The target is an archaeal transcriptional regulator of the PadR family, and the starting design is a 65-residue minibinder. All structures and effects here are computed; none comes from a binding measurement.

Target: MSIISNMEIAILGLICEKPMHGYEIEKTIEDRNMRHWTEISLPSIYKILKKLEEKELIKSAIKLSKNNVAQKIYTATENGQTALKNSLIDILSNVEKTTWRIDLAIANLCFLNKQERQEALKKYIQSIDEAISVYESVERYFQEHNYPQSDHALATRPIMHLRTEKEWAKQFMEIGEKDE

Starting design: EEEEEEEEEESGFSRRAVAWLLISALQHFESKGSFSKKAKKIFKALLDNADNPKVVKKFKKFLKQ

Folding the sequences together gives this model.
């Protein structure tokens, strides 16, 4: 596990892009809808900034605005840039353990008859096709607007997972059909 | 607290912000268990207007509900 949390990584990453005031960090999190991505809450942002500064991963300075109002600006330290890099490498180097809600249903299939299983799996496949369609629309947008491959990966990776899940579901239905 | 910085806001509402919004909105609707007809309609509208900052701001307000 890295020495910094996912919320710390997210905020540190923003500050590594450029020096930022606290309000700019809040605005950027809002503009990028990062709360749904990283579960950052507004009250926690300033707590995280304090922790990052205590770890010497960022530093703050007071600058005067046009109106002579003291404003705190945050910048990343060399230690902060290194910690971000090491954290990202660690995340990319390790497969994440995943639990699947559908496994609960599979483990308890004995409570469903064959028709109930087949009808549910058919709806499951329909929901997968709907998800793939929306992800494909986002991928086409990235293609049409020449977005970098890292953005493409955030659409193509879920599509590949969904296609694999669909194939499993189809094979599982075929097995259940033969069990008559 | 709020300043009129439309030029900086539009320059700060970069292609990067659009990419983040599209992906996070997908994940938001996926976490709700399915992509309903309403969700598909909303995504089509966003994709058709993703380079329009005013439409994107309205869409963000919708996601918060």
């Amino acid at each position: 596990m890295s020495i910094i949390s996912n919320m710390e990584i997210a905020i540190l990453g923003l500050i590594c892009e450029k020096p930022m005031h606290g309000y700019e960090i809040e605005k950027t999190i809002e503009d990028r809808n990062m709360r749904h991505w990283t579960e950052i809450s507004l009250p926690s942002i300033y707590k995280i900034l304090k922790k990052l500064e205590e770890k010497e991963l960022i530093k703050s300075a007071i600058k005067l605005s046009k109106n002579n109002v003291a404003q705190k600006i945050y910048t990343a330290t060399e230690n902060g840039q290194t910690a971000l890099k090491n954290s990202l490498i660690d995340i990319l180097s390790n497969v994440e353990k995943t639990t699947w809600r559908i496994d609960l249903a599979i483990a308890n299939l004995c409570f469903l008859n064959k028709q109930e299983r087949q009808e549910a799996l058919k709806k499951y496949i329909q929901s997968i096709d709907e998800a793939i369609s929306v992800y494909e629309s986002v991928e086409r947008y990235f293609q049409e607007h020449n977005y970098p491959q890292s953005d493409h990966a955030l659409a193509t990776r879920p599509i590949m997972h969904l296609r694999t899940e669909k194939e499993w579901a189809k094979q599982f239905m075929e097995i259940g059909e033969k069990d008559e | 607290e709020e300043e009129e910085e439309e030029e900086e806001e539009e320059s700060g509402f970069s292609r990067r912000a659009v990419a983040w919004l599209l992906i996070s909105a997908l994940q938001h609707f996926e976490s709700k268990g399915s992509f309903s007809k309403k969700a598909k309609k909303i995504f089509k509208a966003l994709l058709d207007n993703a380079d329009n900052p005013k439409v994107v701001k309205k869409f963000k307000k919708f996601l918060k509900q």

The binder's first helix lies across the target, from N33 and W37 to a largely nonpolar stretch between V134 and Y147. Its second helix meets target V134, V138 and Y141, while its third reaches the acidic E30 and D31. Each mutant carries replacements in the binder and is compared with the template, the best design so far.

## Mutant 1

What does E9N/F43R do?

Prediction: Affinity is much lower, and no reliable complex emerges. Binder E9 has no lasting target contact, whereas F43 rests against target V134. Placing a charge on that nonpolar surface is the likelier cause.

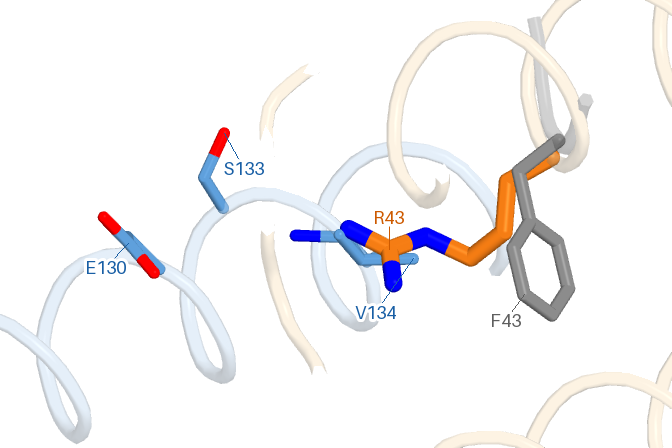
F43R near target E130, S133 and V134, overlaid on the template's pose, with the old side chain gray, the new one orange and target residues blue. Throughout, dashed lines are the polar contacts of just the one model drawn; some don't hold up in repeat predictions, and the text doesn't count them.

## Mutant 2

How does K57R/K60Q fare?

Prediction: Computed binding goes up, and this becomes the template. Neither residue at binder position 57 engages the target steadily. Q60 keeps the lysine's hydrogen bond to the backbone of target D31 but loses its salt bridge, while binder S24 gains contact with target W37. These changes do not clearly explain the gain.

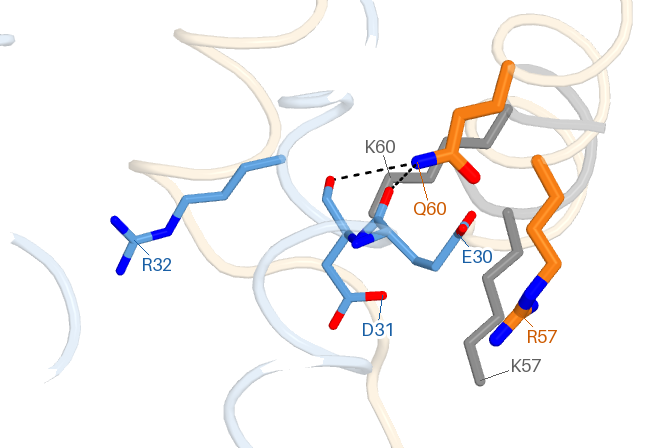
K60Q and K57R with target E30, D31 and R32.

## Mutant 3

What follows from E2M/R15L?

Prediction: The pair greatly impairs binding, leaving the placement uncertain. Binder E2 has no stable contact, but R15 lies against target Y147 and hydrogen-bonds to the backbone of H145 and N146. Leucine's side chain cannot donate such bonds, which probably matters most.

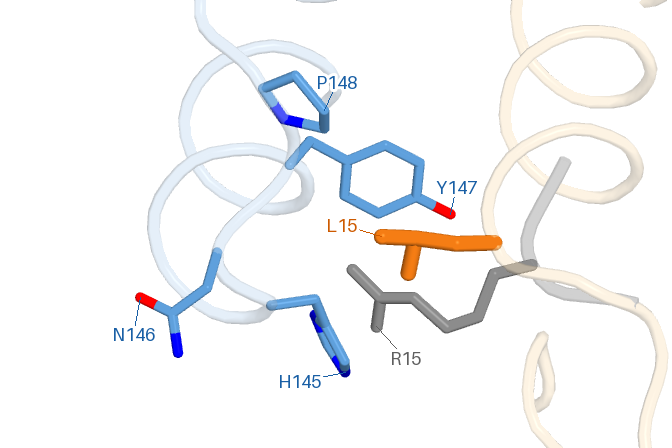
R15L with target H145, N146, Y147 and P148.

## Mutant 4

And L22R/A50E?

Prediction: Affinity drops sharply, with no dependable pose. Binder L22 and A50 both touch target Y141, and L22 also meets V138. Either new charge could disrupt this nonpolar cluster.

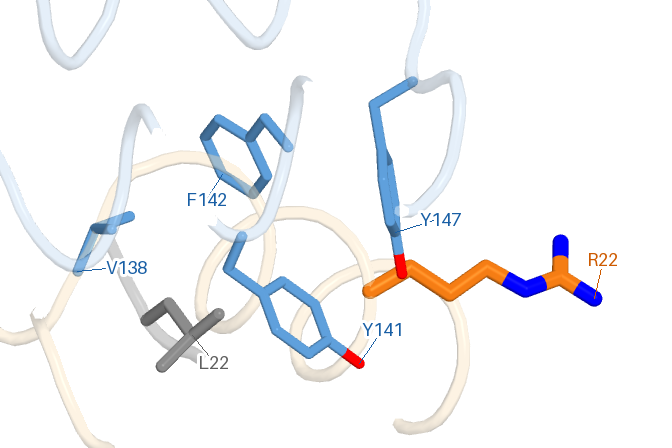
L22R overlaid on the template's pose, with target V138, Y141, F142 and Y147.

## Mutant 5

What happens with A19L/F35A?

Prediction: Computed binding goes down, and the arrangement becomes uncertain. Binder A19 sits against target F142 and Y147, where leucine may be too bulky. Alanine at 35 removes the ring that covers target A131 and V134. Both could contribute.

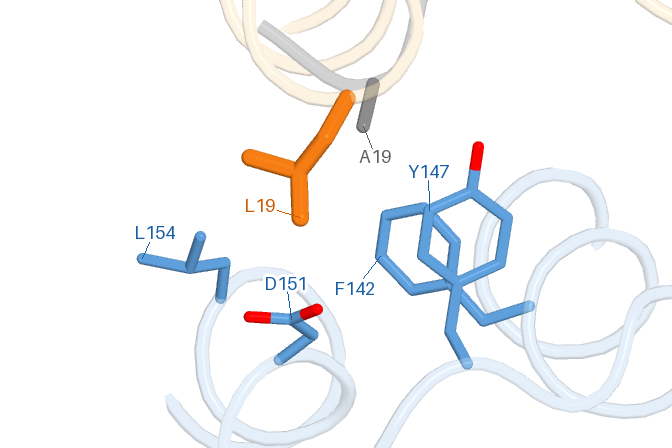
A19L with target F142, Y147, D151 and L154.

## Mutant 6

What is the effect of Q27D/K64N?

Prediction: The pair is advantageous and is carried forward. Binder Q27 leans on target W37; D27 instead hydrogen-bonds to H36, a suitable partner for a carboxylate. N64 trades a salt bridge with target E30 for a hydrogen bond. Binder R57 now pairs with target D31, as Q60 shifts toward target E30. The new polar network may account for the gain.

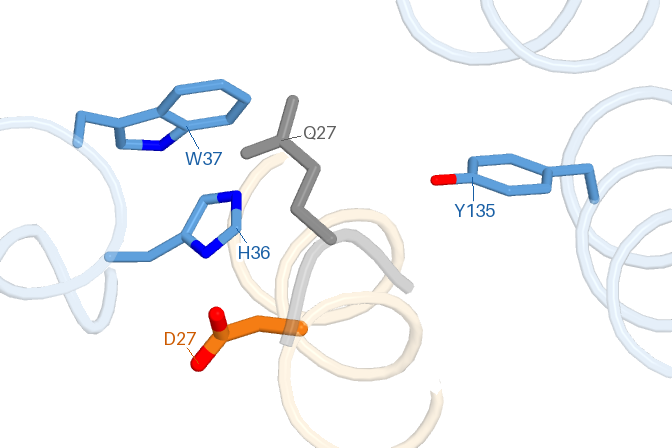
Q27D with target H36, W37 and Y135.

## Mutant 7

Where does R15V/Q60R lead?

Prediction: Affinity is far lower, and the binder finds no convincing position. Binder Q60 hydrogen-bonds to the backbone of target E30, as arginine also could. Suspicion falls on valine, which, like leucine earlier, lacks R15's side-chain donors.

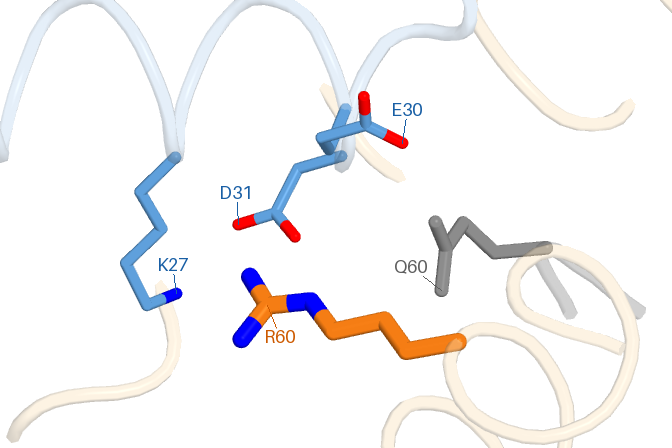
Q60R overlaid on the template's pose, with target K27, E30 and D31.

## Mutant 8

What comes of S24L/F43L?

Prediction: This is severely damaging, and the pose cannot be trusted. Binder S24 hydrogen-bonds to target N33, and F43 covers V134 and V138. Leucine removes the hydroxyl from one site and the broad ring from the other; either loss could be responsible.

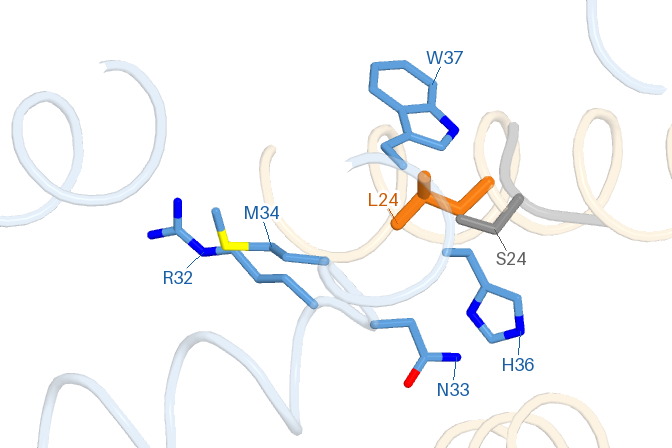
S24L with target R32, N33, M34, H36 and W37.

## Mutant 9

How does V18I/L26A compare?

Prediction: Affinity is higher, making this the template. Binder I18 meets target Y141, as valine does. A26 gives up target V134 but keeps Y135. Nearby, binder D27 gains a hydrogen bond to Y135, and binder S24 and E30 reach target H36 and A131, respectively. The smaller alanine may let the helix settle closer.

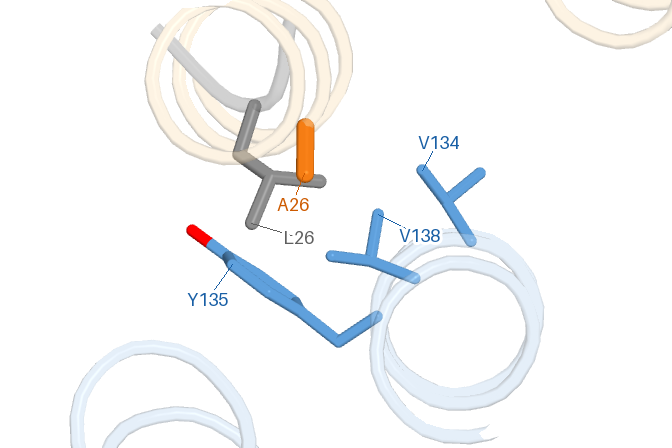
L26A with target V134, Y135 and V138.

## Mutant 10

What about W20Y/E30R?

Prediction: The pair is tolerated, with no clear change, so the template stays. Binder Y20 retains target R32 and W37 but loses M34. Binder R30 lacks glutamate's hydrogen bond to target Y135 yet still lies along A131, Y135 and L162. That this charge reversal is accepted suggests that packing matters more here.

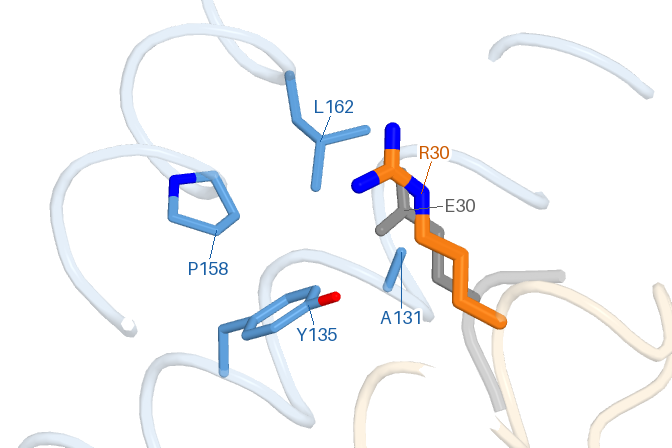
E30R with target A131, Y135, P158 and L162.

## Mutant 11

What does W20Y/K40M bring?

Prediction: Affinity is essentially unchanged, and the template stands. Binder Y20 again keeps target R32 and W37 without M34, so a smaller aromatic seems adequate. Binder K40 only grazes target E130; M40 rests on V134, with no evident net benefit.

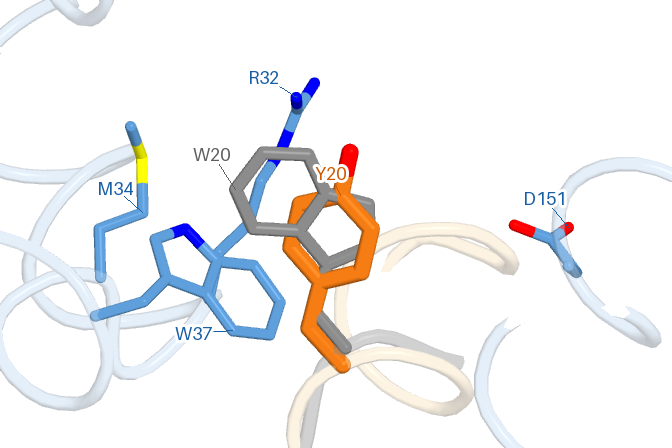
W20Y with target R32, M34, W37 and D151.

## Mutant 12

How does the binder respond to A50I/L63R?

Prediction: Computed binding goes down steeply. Binder I50 still touches target Y141, and R63 hydrogen-bonds to target N33, which leucine only brushes. However, binder R57 loses its salt bridge to target D31. The contacts leave so large a fall poorly explained.

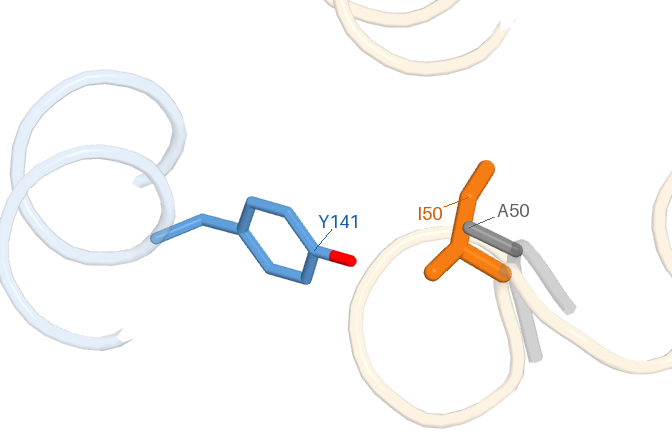
A50I with target Y141.

## Mutant 13

What results from A19V/F35K?

Prediction: The replacements impair binding. Binder V19 keeps target F142 and Y147 and adds D151, but binder R15 loses its backbone hydrogen bond to Y147, perhaps through crowding. K35 abandons the phenylalanine's contacts with target E130, A131 and V134. As in mutant 5, the two positions' effects cannot be separated.

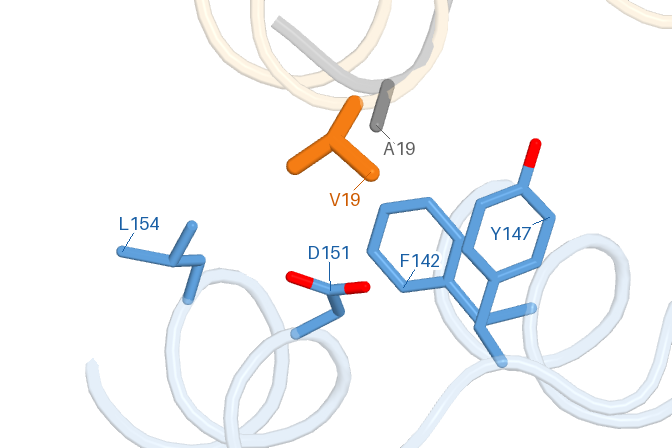
A19V with target F142, Y147, D151 and L154.

## Mutant 14

What difference does I18V/Q60R make?

Prediction: Affinity is lower. Binder V18 still meets target Y141, with a smaller side chain. R60 keeps the bond to the backbone of target E30 and forms a salt bridge with D31, while binder R57 loses its own. The arginines may compete for one partner.

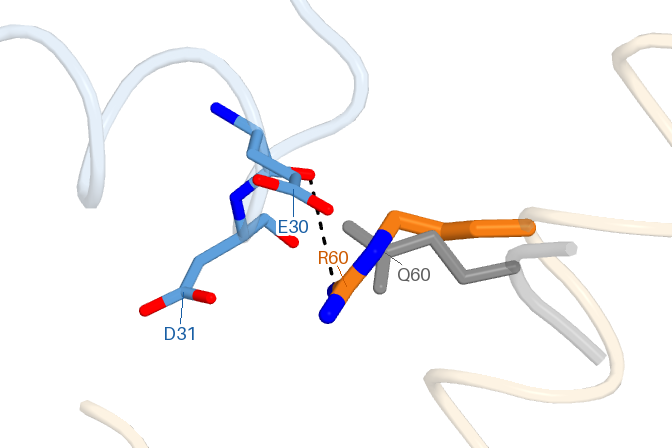
Q60R with target E30 and D31.

## Mutant 15

How does R16D/E30Y turn out?

Prediction: The combination is damaging. Binder R16 forms a salt bridge with target E17, despite lying near R32; D16 loses it and approaches the like-charged D151. Binder Y30 keeps target A131, Y135 and L162 without the hydrogen bond, and binder F35 loses A131. Since R30 also lacks that bond, D16 or the tyrosine's bulk is a likelier cause.

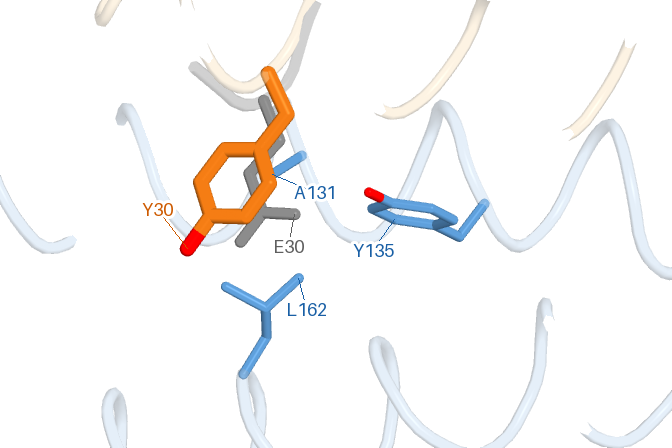
E30Y with target A131, Y135 and L162.

## Mutant 16

What changes with E30V/F35Y?

Prediction: Computed binding goes up, and the template takes both replacements. Binder V30 gives up target L162 and the hydrogen bond to Y135, but fits against A131, V134 and Y135. Y35 preserves the ring's contacts with target E130, A131 and V134. Elsewhere, binder Q60 regains packing with target E30, and L22 loses target V138. Valine plausibly suits this mostly nonpolar patch better than a charge does.

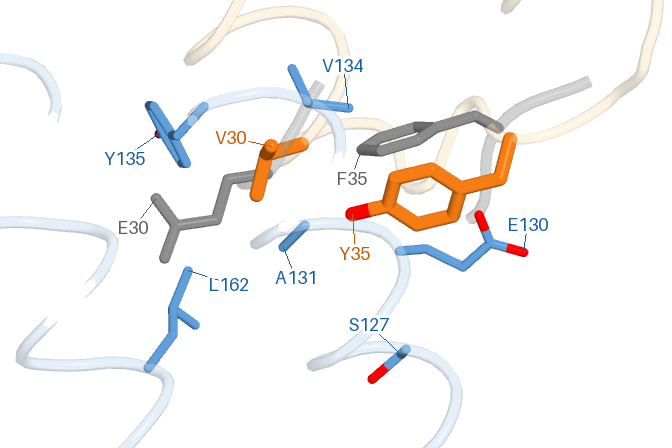
F35Y and E30V with target S127, E130, A131, V134, Y135 and L162.

## Mutant 17

What is the outcome of A17D/K44Q?

Prediction: Affinity is lower. Binder A17 touches target R32; D17 adds a salt bridge to it but also sits near the acidic D31. Position 44 has no persistent target contact either way. Repulsion and the cost of stripping water from aspartate may outweigh the new pairing.

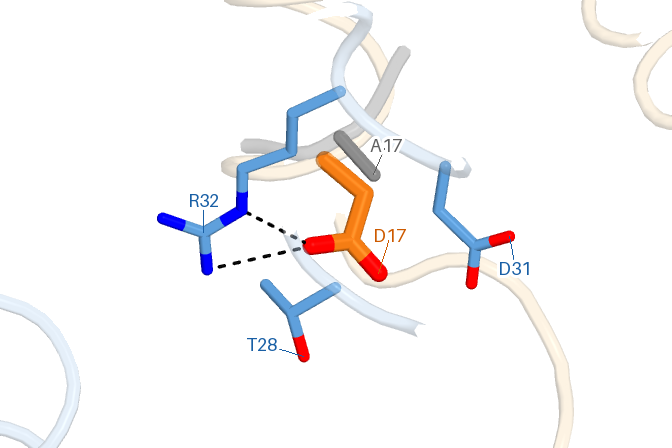
A17D with target T28, D31 and R32.

## The resulting design

Mutant 16 is the best overall, carrying V18I/L26A/Q27D/E30V/F35Y/K57R/K60Q/K64N. Its predicted affinity is much higher than the starting design's, and its interface is modelled with confidence.

Final design: EEEEEEEEEESGFSRRAIAWLLISAADHFVSKGSYSKKAKKIFKALLDNADNPKVVRKFQKFLNQ

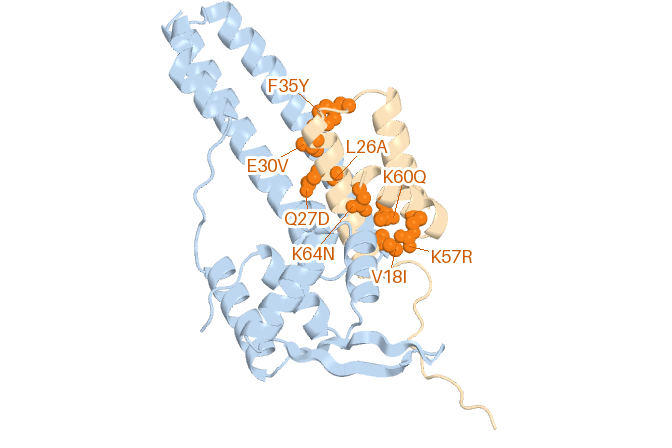
The whole final complex, with the target pale blue, the binder pale orange and side chains that differ from the start as orange spheres.

## What this target wants

Because replacements come in pairs, preferences at single positions are inferences. The predictions favor nonpolar coverage of the target from A131 to Y147: binder I18, L22, L47 and A50 around Y141, I23 against W37 and F142, and F43 over V134 and V138. They also favor alanine at binder positions 19 and 26, valine at 30, and aromatic rings at 20 and 35, where tyrosine serves too.

The preferred polar contacts are specific. Binder R15 bonds to the backbone of target H145 and N146, S24 to N33, and D27 to H36 and Y135. Binder R16 pairs with target E17 and R57 with D31, while the neutral Q60 bonds to the backbone of target E30.

The predictions discourage losing R15, S24 or the rings at binder positions 35 and 43, enlarging A19 or A50, and putting charges into the nonpolar cluster. They also disfavor aspartate at 16 or 17 and arginine at 60 alongside R57: a new salt bridge may bring no gain if it displaces another or places like charges together.